Nanobody edits against a DUF4625 domain-containing protein

Target, a DUF4625 domain-containing protein from a Flavobacteriales bacterium: MKSLKYILVALLLLAFSCKKEEVDPEFRITLKNTTPTNLQEFQENVMVTIEYQHPEGFMGFSDPDYLSLEIHDSRLTNPDFYHLQPLSPPSQTISIQGKINIEIDSPFRFGNGNSETLTYSLRIQDNKSKWSNTVTTPIITVNK

Starting nanobody binder, numbered sequentially along the chain: EVQLVESGGGLVQAGGSLRLSCVASGITVRRSRLAWYRQPPGNERDWVATIYRSKIAYADSVKGRFTVSRDNAKNTLYLQMNSLEPEDTATYYCWDNENEIWGQGTLVTVSS

In silico complex, binder last:
Amino acid sequence: MKSLKYILVALLLLAFSCKKEEVDPEFRITLKNTTPTNLQEFQENVMVTIEYQHPEGFMGFSDPDYLSLEIHDSRLTNPDFYHLQPLSPPSQTISIQGKINIEIDSPFRFGNGNSETLTYSLRIQDNKSKWSNTVTTPIITVNK
Amino acid sequence: EVQLVESGGGLVQAGGSLRLSCVASGITVRRSRLAWYRQPPGNERDWVATIYRSKIAYADSVKGRFTVSRDNAKNTLYLQMNSLEPEDTATYYCWDNENEIWGQGTLVTVSS
Repeated sequence: MKSLKYILVALLLLAFSCKKEEVDPEFRITLKNTTPTNLQEFQENVMVTIEYQHPEGFMGFSDPDYLSLEIHDSRLTNPDFYHLQPLSPPSQTISIQGKINIEIDSPFRFGNGNSETLTYSLRIQDNKSKWSNTVTTPIITVNK
Repeated sequence: EVQLVESGGGLVQAGGSLRLSCVASGITVRRSRLAWYRQPPGNERDWVATIYRSKIAYADSVKGRFTVSRDNAKNTLYLQMNSLEPEDTATYYCWDNENEIWGQGTLVTVSS
């Protein structure tokens, strides 16, 4: 068995002993809303709202080949990457914050049961190729 | 009438490869939600992979070794199985989600 899973467990135990105050990285996102969290497959998309904060940053690029949004469906081994439309910042020296509404195409069941559960984990990339922290949605139920 | 016919199973040595085919009639594989399942001897059917439109999802046990593809002109779904292991021994089934139709299955045996 890989030792990686024991490292994860040890990190969780260390979290109980660490002080909770952390100096946030300069590029942060927080999860604001996920809707719906119970849906019929193919019928509606999932809207995820995040807030972002970047002290010097422009986020996104006009070039659609630049994939600044990572979304990881918990049922899959690998994440997917998407283009993030820029929120045109006034300059590179101005702190920015705001909200992004991310519309994820309606999930569907991979198996043949009546329902499945999943989460989406998201992070975004700035114009200097730095990633934000990761946020994770509540559990989403996808029904037949 | 929807019909799914699997083929390509057989005996292969560990580390080998096989390609399974699922020929469909009564549906269009390009638009259909289709899946591969397998049933190891004495066990329940396990999900292997699903394809729908541009999305393909794999069970963790086969990720990186198995690849799903389709040939729309032949109305056929494929499962390319590489780096086969004895635990991949099973009857493999094609499944159509919308009509809830199974194929007859094709047996894959992987020897040590």

None of these binders has been made or tested, and all structures and binding effects are predictions.

Mutant 1. Q: How does the starting binder, the current lead, respond to Tyr52Ser+Ala57His+Glu100Leu in CDR2 and CDR3? A: Computed binding goes down, and no reliable pose emerges. In the lead, Tyr52 rests against target Phe42 and Phe108, Ala57 touches target Phe110, and Glu100 forms a salt bridge with target Lys144. The edits remove a ring, add bulk and erase a charge, and any of these could be responsible.

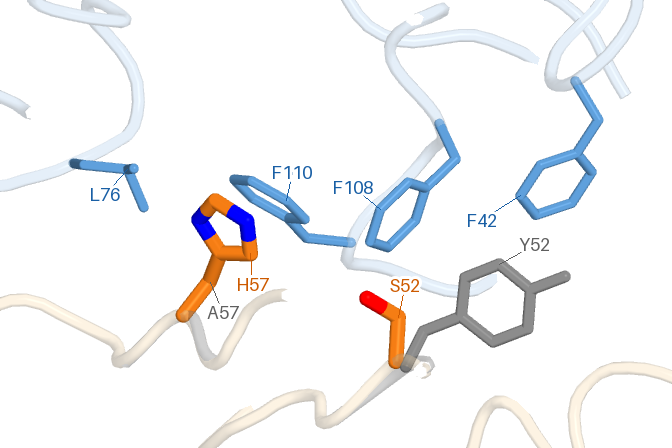
Tyr52Ser and Ala57His overlaid on the earlier pose near target Phe42, Phe108 and Phe110, with old side chains gray, new ones orange and target residues blue. Dashes in these pictures mark polar contacts in a single prediction; only those that persist from model to model count as bonds in the text.

Mutant 2. Q: What does Ala57Val in CDR2 do alone? A: The modelled interaction gets weaker, and the placement is uncertain. The binder's alanine sets just a methyl group against target Phe110. Valine is also nonpolar, so its extra bulk is the likelier problem.

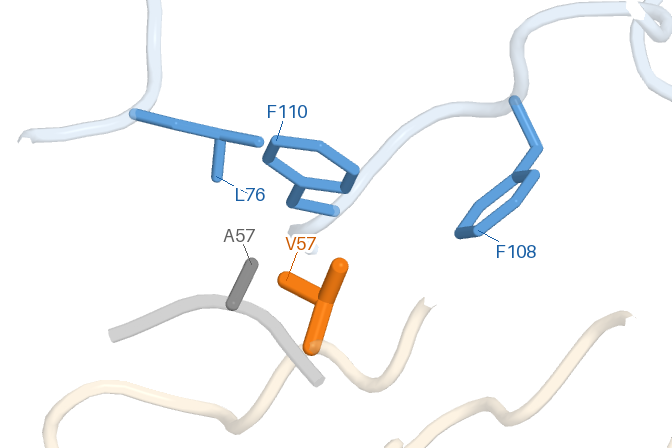
Ala57Val with target Leu76, Phe108 and Phe110.

Mutant 3. Q: What is the effect of Asn97Phe in CDR3? A: Computed binding goes up, and this mutant becomes the current lead. The asparagine only grazes target Glu41, Arg109 and Gly111, whereas phenylalanine settles against Gly111. Glycine leaves the backbone exposed, which probably suits a flat ring.

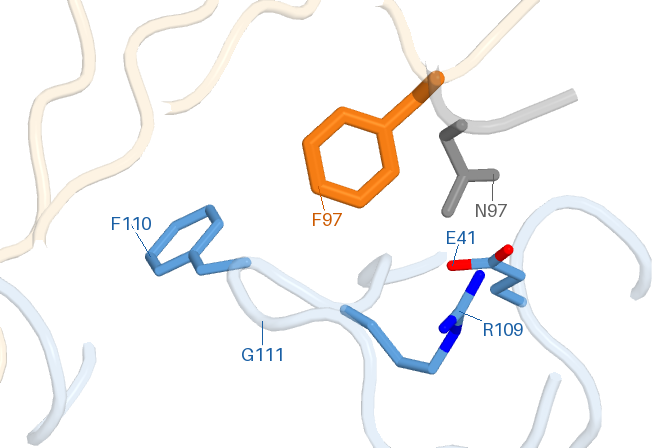
Asn97Phe with target Glu41, Arg109, Phe110 and Gly111.

Mutant 4. Q: How does Arg30Glu+Tyr52Phe+Glu98Asp, spanning all three CDRs, fare? A: The modelled interaction gets much stronger, and all three edits enter the current lead. Tyr52 was touching target Phe108, while Phe52 reaches Phe42 as well. Binder positions 30 and 98 have no lasting contact before or after. Elsewhere, binder Trp95 regains contact with target Asn112, and binder Glu100 with target Lys144. Dropping a hydroxyl may suit the aromatic patch, but the credit cannot be divided among the edits.

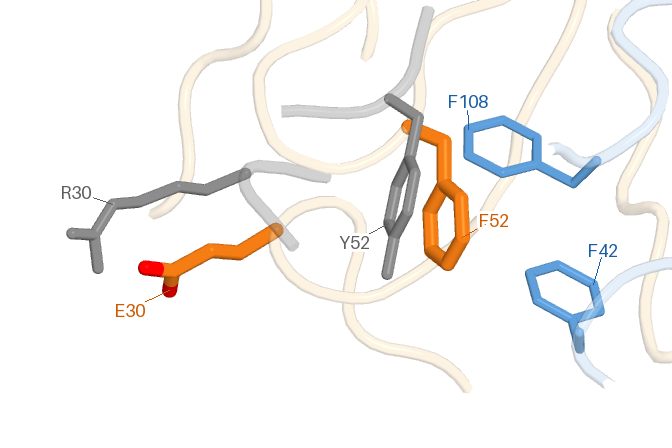
Tyr52Phe and Arg30Glu, with target Phe42 and Phe108.

Mutant 5. Q: What follows from Arg33Tyr in CDR1 together with Lys55Tyr+Ile56Gln in CDR2? A: Computed binding falls sharply, with no dependable pose. The lead's Arg33 forms a salt bridge with target Glu41, lies against Phe42 and Phe108, and hydrogen-bonds to the Arg109 backbone. Its Lys55 pairs with target Asp80 and touches Phe110, while its Ile56 merely brushes target Leu76. Tyrosine cannot form either salt bridge, a plausible cause of the drop.

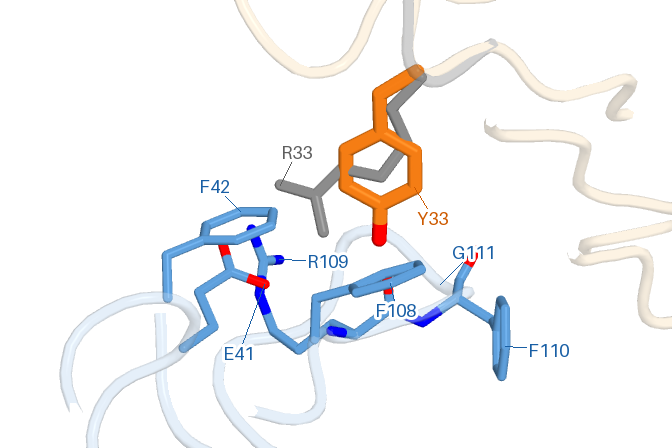
Arg33Tyr overlaid on the earlier pose, with target Glu41, Phe42 and Phe108 to Gly111.

Mutant 6. Q: Where does Phe52Tyr+Asp98Glu+Glu100Lys, in CDR2 and CDR3, leave the binder? A: Its modelled interaction is far weaker, and its position is unresolved. The hydroxyl returns to the ring that meets target Phe42 and Phe108, and a lysine replaces the acid paired with target Lys144, which could turn attraction into repulsion. Binder Asp98 has no stable contact to lose. No edit is isolated here.

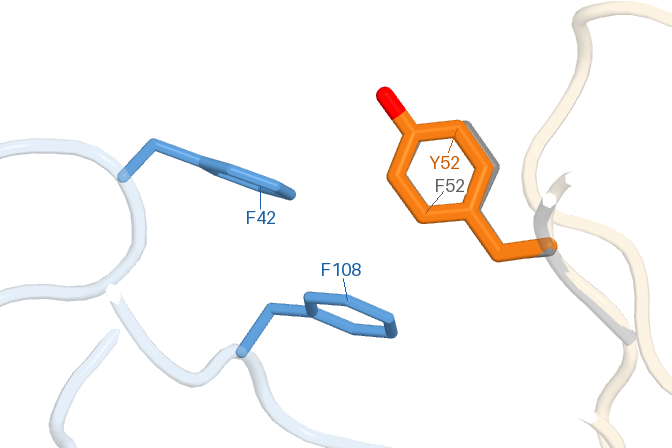
Phe52Tyr overlaid on the earlier pose, with target Phe42 and Phe108.

Mutant 7. Q: How does Phe97Ile in CDR3 compare with the current lead? A: Computed binding goes down steeply, and the mutant cannot be placed reliably. The lead's Phe97 now lies along target Phe110, Gly111 and Asn112. Isoleucine is hydrophobic but branched, which suggests that this stretch needs a broad, flat side chain.

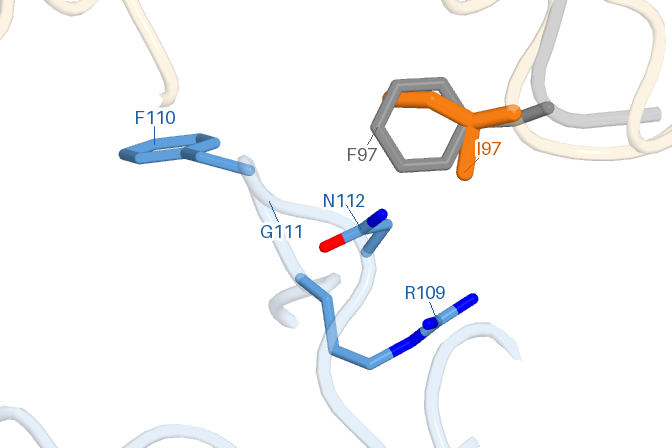
Phe97Ile with target Arg109, Phe110, Gly111 and Asn112.

Mutant 8. Q: What does Ser32Tyr+Phe52Tyr+Glu100Lys, one edit in each CDR, produce? A: A much weaker modelled interaction results, without a trustworthy pose. Binder Ser32 has no persistent contact. The other edits again add a hydroxyl beside target Phe42 and Phe108 and a positive charge near target Lys144. That pair, shared with mutant 6, is suspect, though the bulky Tyr32 may contribute.

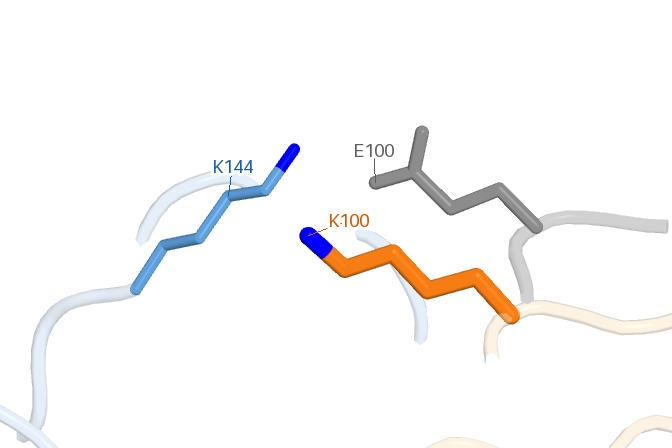
Glu100Lys with target Lys144.

Mutant 9. Q: What happens with Thr50Glu in CDR2 and Phe97Leu+Glu100Ser in CDR3? A: Computed binding drops a long way, and no clear pose is found. Binder Thr50 touches target Phe110 and hydrogen-bonds to its backbone, a snug site that probably suits a longer, charged glutamate poorly. The mutant also gives up the ring along target Phe110 to Asn112 and the acid facing target Lys144, so the cause may be shared.

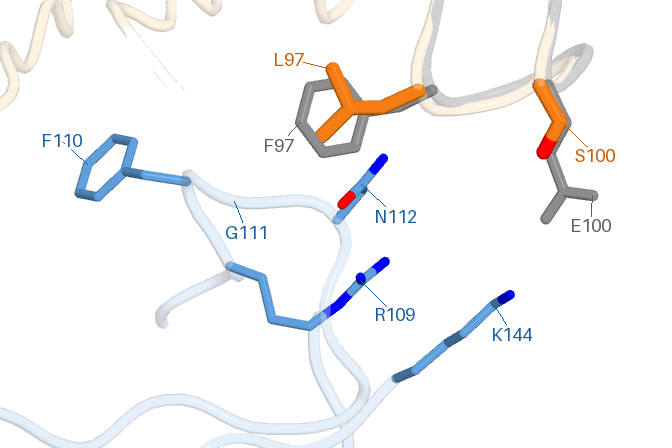
Phe97Leu and Glu100Ser overlaid on the earlier pose, with target Arg109 to Asn112 and Lys144.

Mutant 10. Q: What comes of Ala57Leu in CDR2? A: The modelled interaction gets far weaker, leaving the pose in doubt. As with valine, a branched side chain replaces the methyl that meets target Phe110. Room there appears to be limited.

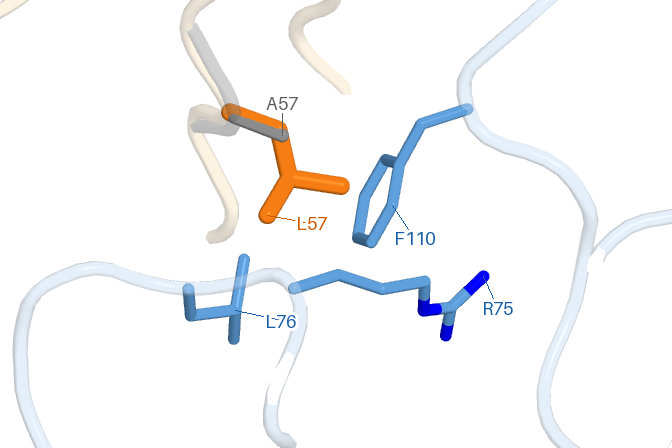
Ala57Leu overlaid on the earlier pose, with target Arg75, Leu76 and Phe110.

Mutant 11. Q: How does the binder do with Phe52Tyr+Phe97Asn+Asp98Glu in CDR2 and CDR3? A: Computed binding goes down by a wide margin. Tyr52 keeps target Phe108 but loses Phe42. Asn97 only skims target Arg109 and Gly111, where the ring covered Phe110 to Asn112. Binder position 98 stays out of contact, and binder Lys55 leaves target Phe110. The thinner packing probably accounts for the loss.

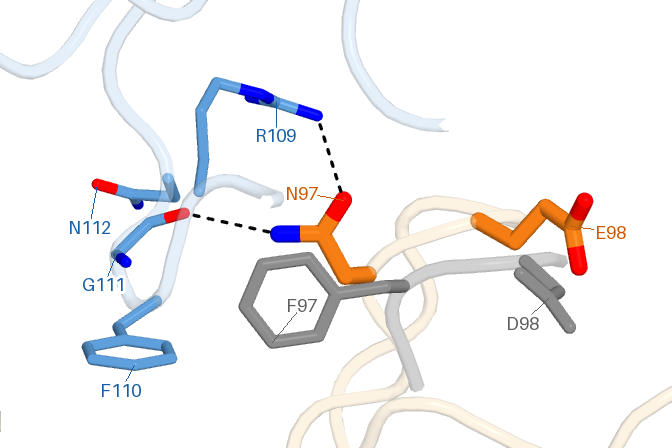
Phe97Asn and Asp98Glu, with target Arg109 to Asn112.

Mutant 12. Q: What is the result of Arg33Lys in CDR1? A: The modelled interaction weakens greatly. Lysine keeps arginine's contacts with target Glu41, Phe42, Phe108 and the Arg109 backbone, but the binder shifts. Its framework Tyr37 leaves target Asn112 and takes up a hydrogen bond to the Phe110 backbone, while its Trp47 loses one there. Binder Thr50 and Ala57 now touch target Phe108. Arginine's longer reach and flat tip may hold an alignment that charge alone cannot.

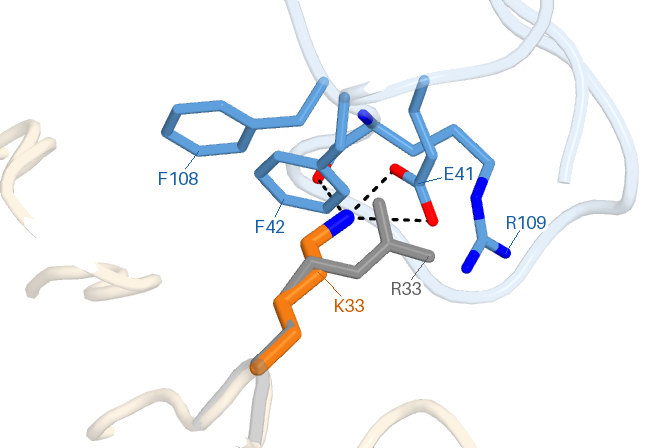
Arg33Lys with the old binder overlaid on the new pose, beside target Glu41, Phe42, Phe108 and Arg109.

Mutant 13. Q: What does Trp95Ser, at the base of CDR3, do? A: Computed binding goes up, making this the current lead. Tryptophan rests on target Asn112, while serine makes no lasting contact. Binder Arg33 also loses target Phe108, binder Glu100 loses its salt bridge to target Lys144, and binder Asp98 comes near the like-charged target Glu41. These contacts do not explain the gain.

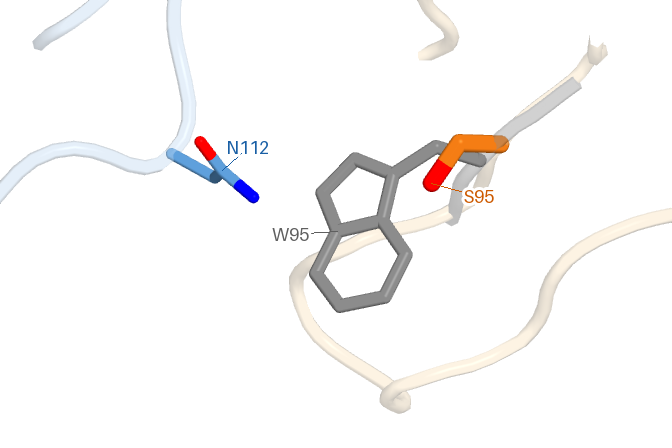
Trp95Ser with target Asn112.

Mutant 14. Q: How does Arg33Gln in CDR1 turn out? A: The modelled interaction gets much weaker, and no convincing pose remains. Glutamine can donate hydrogen bonds, but it is neutral and cannot form the salt bridge with target Glu41. Being shorter, it may also struggle to reach target Phe42 and the Arg109 backbone. Alongside mutant 12, this suggests that both charge and shape matter.

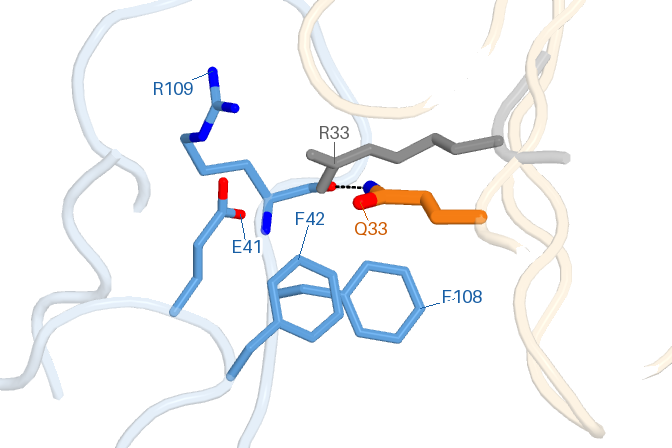
Arg33Gln with target Glu41, Phe42, Phe108 and Arg109.

Mutant 15. Q: What is the effect of Phe52Tyr+Ser95Trp+Asp98Ser in CDR2 and CDR3? A: Computed binding goes far down. Tyr52 keeps target Phe42 and Phe108, Trp95 recovers target Asn112, and Ser98 removes the like charge near target Glu41. Binder Glu100 pairs with target Lys144 again, while binder Lys55 loses target Phe110. The contacts give little reason for so large a loss, although the mutant undoes the favorable Trp95Ser edit.

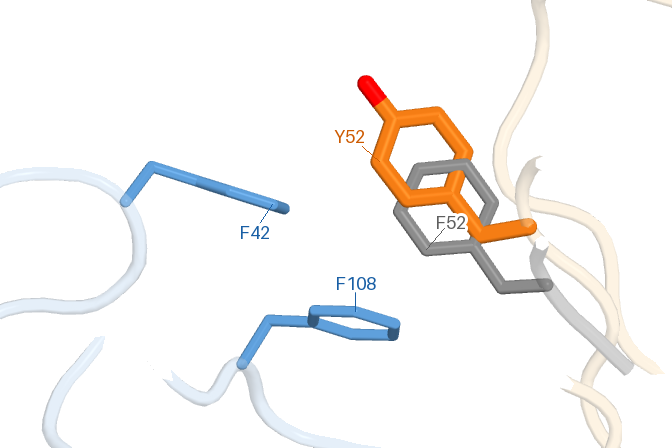
Phe52Tyr with target Phe42 and Phe108.

Mutant 16. Q: How does Ala57Met in CDR2 fare? A: The modelled interaction gets weaker. Methionine keeps alanine's contact with target Phe110 and extends to Arg75, but binder Trp47 loses both its packing against Phe110 and its hydrogen bond to that residue's backbone. The flexible chain seems to fit only at its neighbor's expense, consistent with the crowding inferred for valine and leucine.

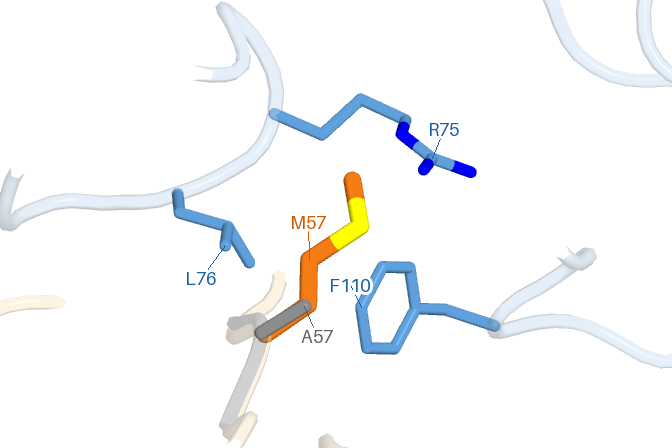
Ala57Met with target Arg75, Leu76 and Phe110.

Mutant 17. Q: What does Arg33Lys+Phe52Tyr+Phe97Asn, across the three CDRs, give? A: Computed binding goes down heavily, with no settled pose. The edits alter the binder's partner for target Glu41, its ring against Phe42 and Phe108, and its cover over Phe110 to Asn112. Mutants 3 and 12 suggest that Asn97 and Lys33 each carry a cost, while Tyr52's share is unknown.

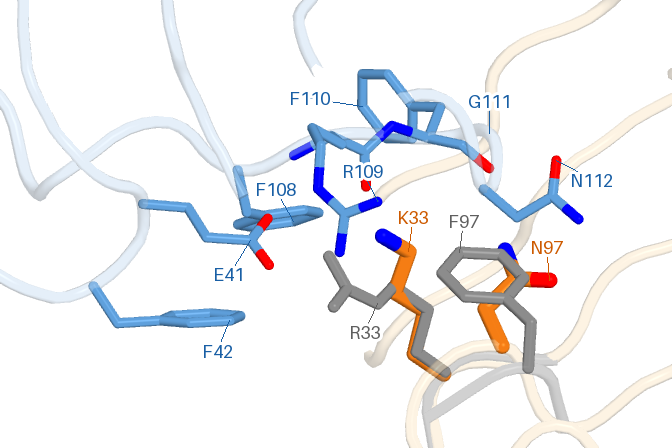
Arg33Lys and Phe97Asn overlaid on the earlier pose, with target Glu41, Phe42 and Phe108 to Asn112.

Mutant 18. Q: What happens with Arg31Asp in CDR1? A: Computed binding is essentially unchanged, and the current lead stays. Neither side chain makes sustained contact with the target, which probably explains why reversing the charge matters so little.

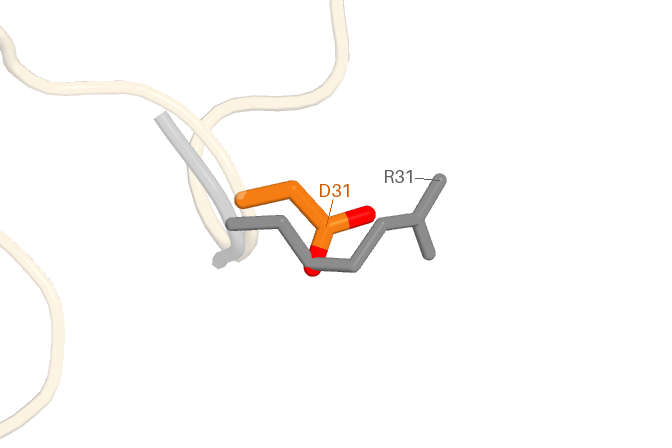
Arg31Asp, with no target residue close enough to be drawn.

The best design overall is mutant 13, which carries Arg30Glu+Tyr52Phe+Trp95Ser+Asn97Phe+Glu98Asp. Its modelled interaction is far stronger than the starting binder's, and its interface is predicted with confidence.

Final sequence: EVQLVESGGGLVQAGGSLRLSCVASGITVERSRLAWYRQPPGNERDWVATIFRSKIAYADSVKGRFTVSRDNAKNTLYLQMNSLEPEDTATYYCSDFDNEIWGQGTLVTVSS

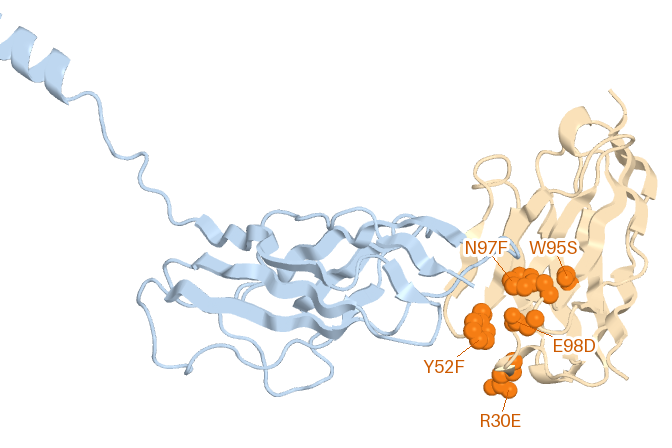
The whole final complex, with the target pale blue, the binder pale orange and side chains that differ from the start as orange spheres.

The predictions favor a binder that grips the target loop from Phe108 to Asn112, with charged partners for target Glu41 and Asp80. Binder position 33 calls for arginine, which pairs with Glu41, touches Phe42 and bonds to the Arg109 backbone. Position 97 calls for a flat aromatic ring along target Phe110 to Asn112, and position 57 for a small alanine against Phe110. Phenylalanine at 52 suits target Phe42 and Phe108, though it is never compared with tyrosine in isolation.

Binder Trp47 and Thr50 bond to the target's Phe110 backbone, binder Tyr37 to target Asn112, and binder Lys55 pairs with target Asp80. These look worth keeping, although none is edited alone. Serine is preferred to tryptophan at binder position 95, position 31 tolerates a charge reversal, and the salt bridge to target Lys144 appears dispensable.

The predictions argue against replacing binder Arg33, even with lysine, enlarging Ala57, or trading Phe97 for a branched or small polar side chain.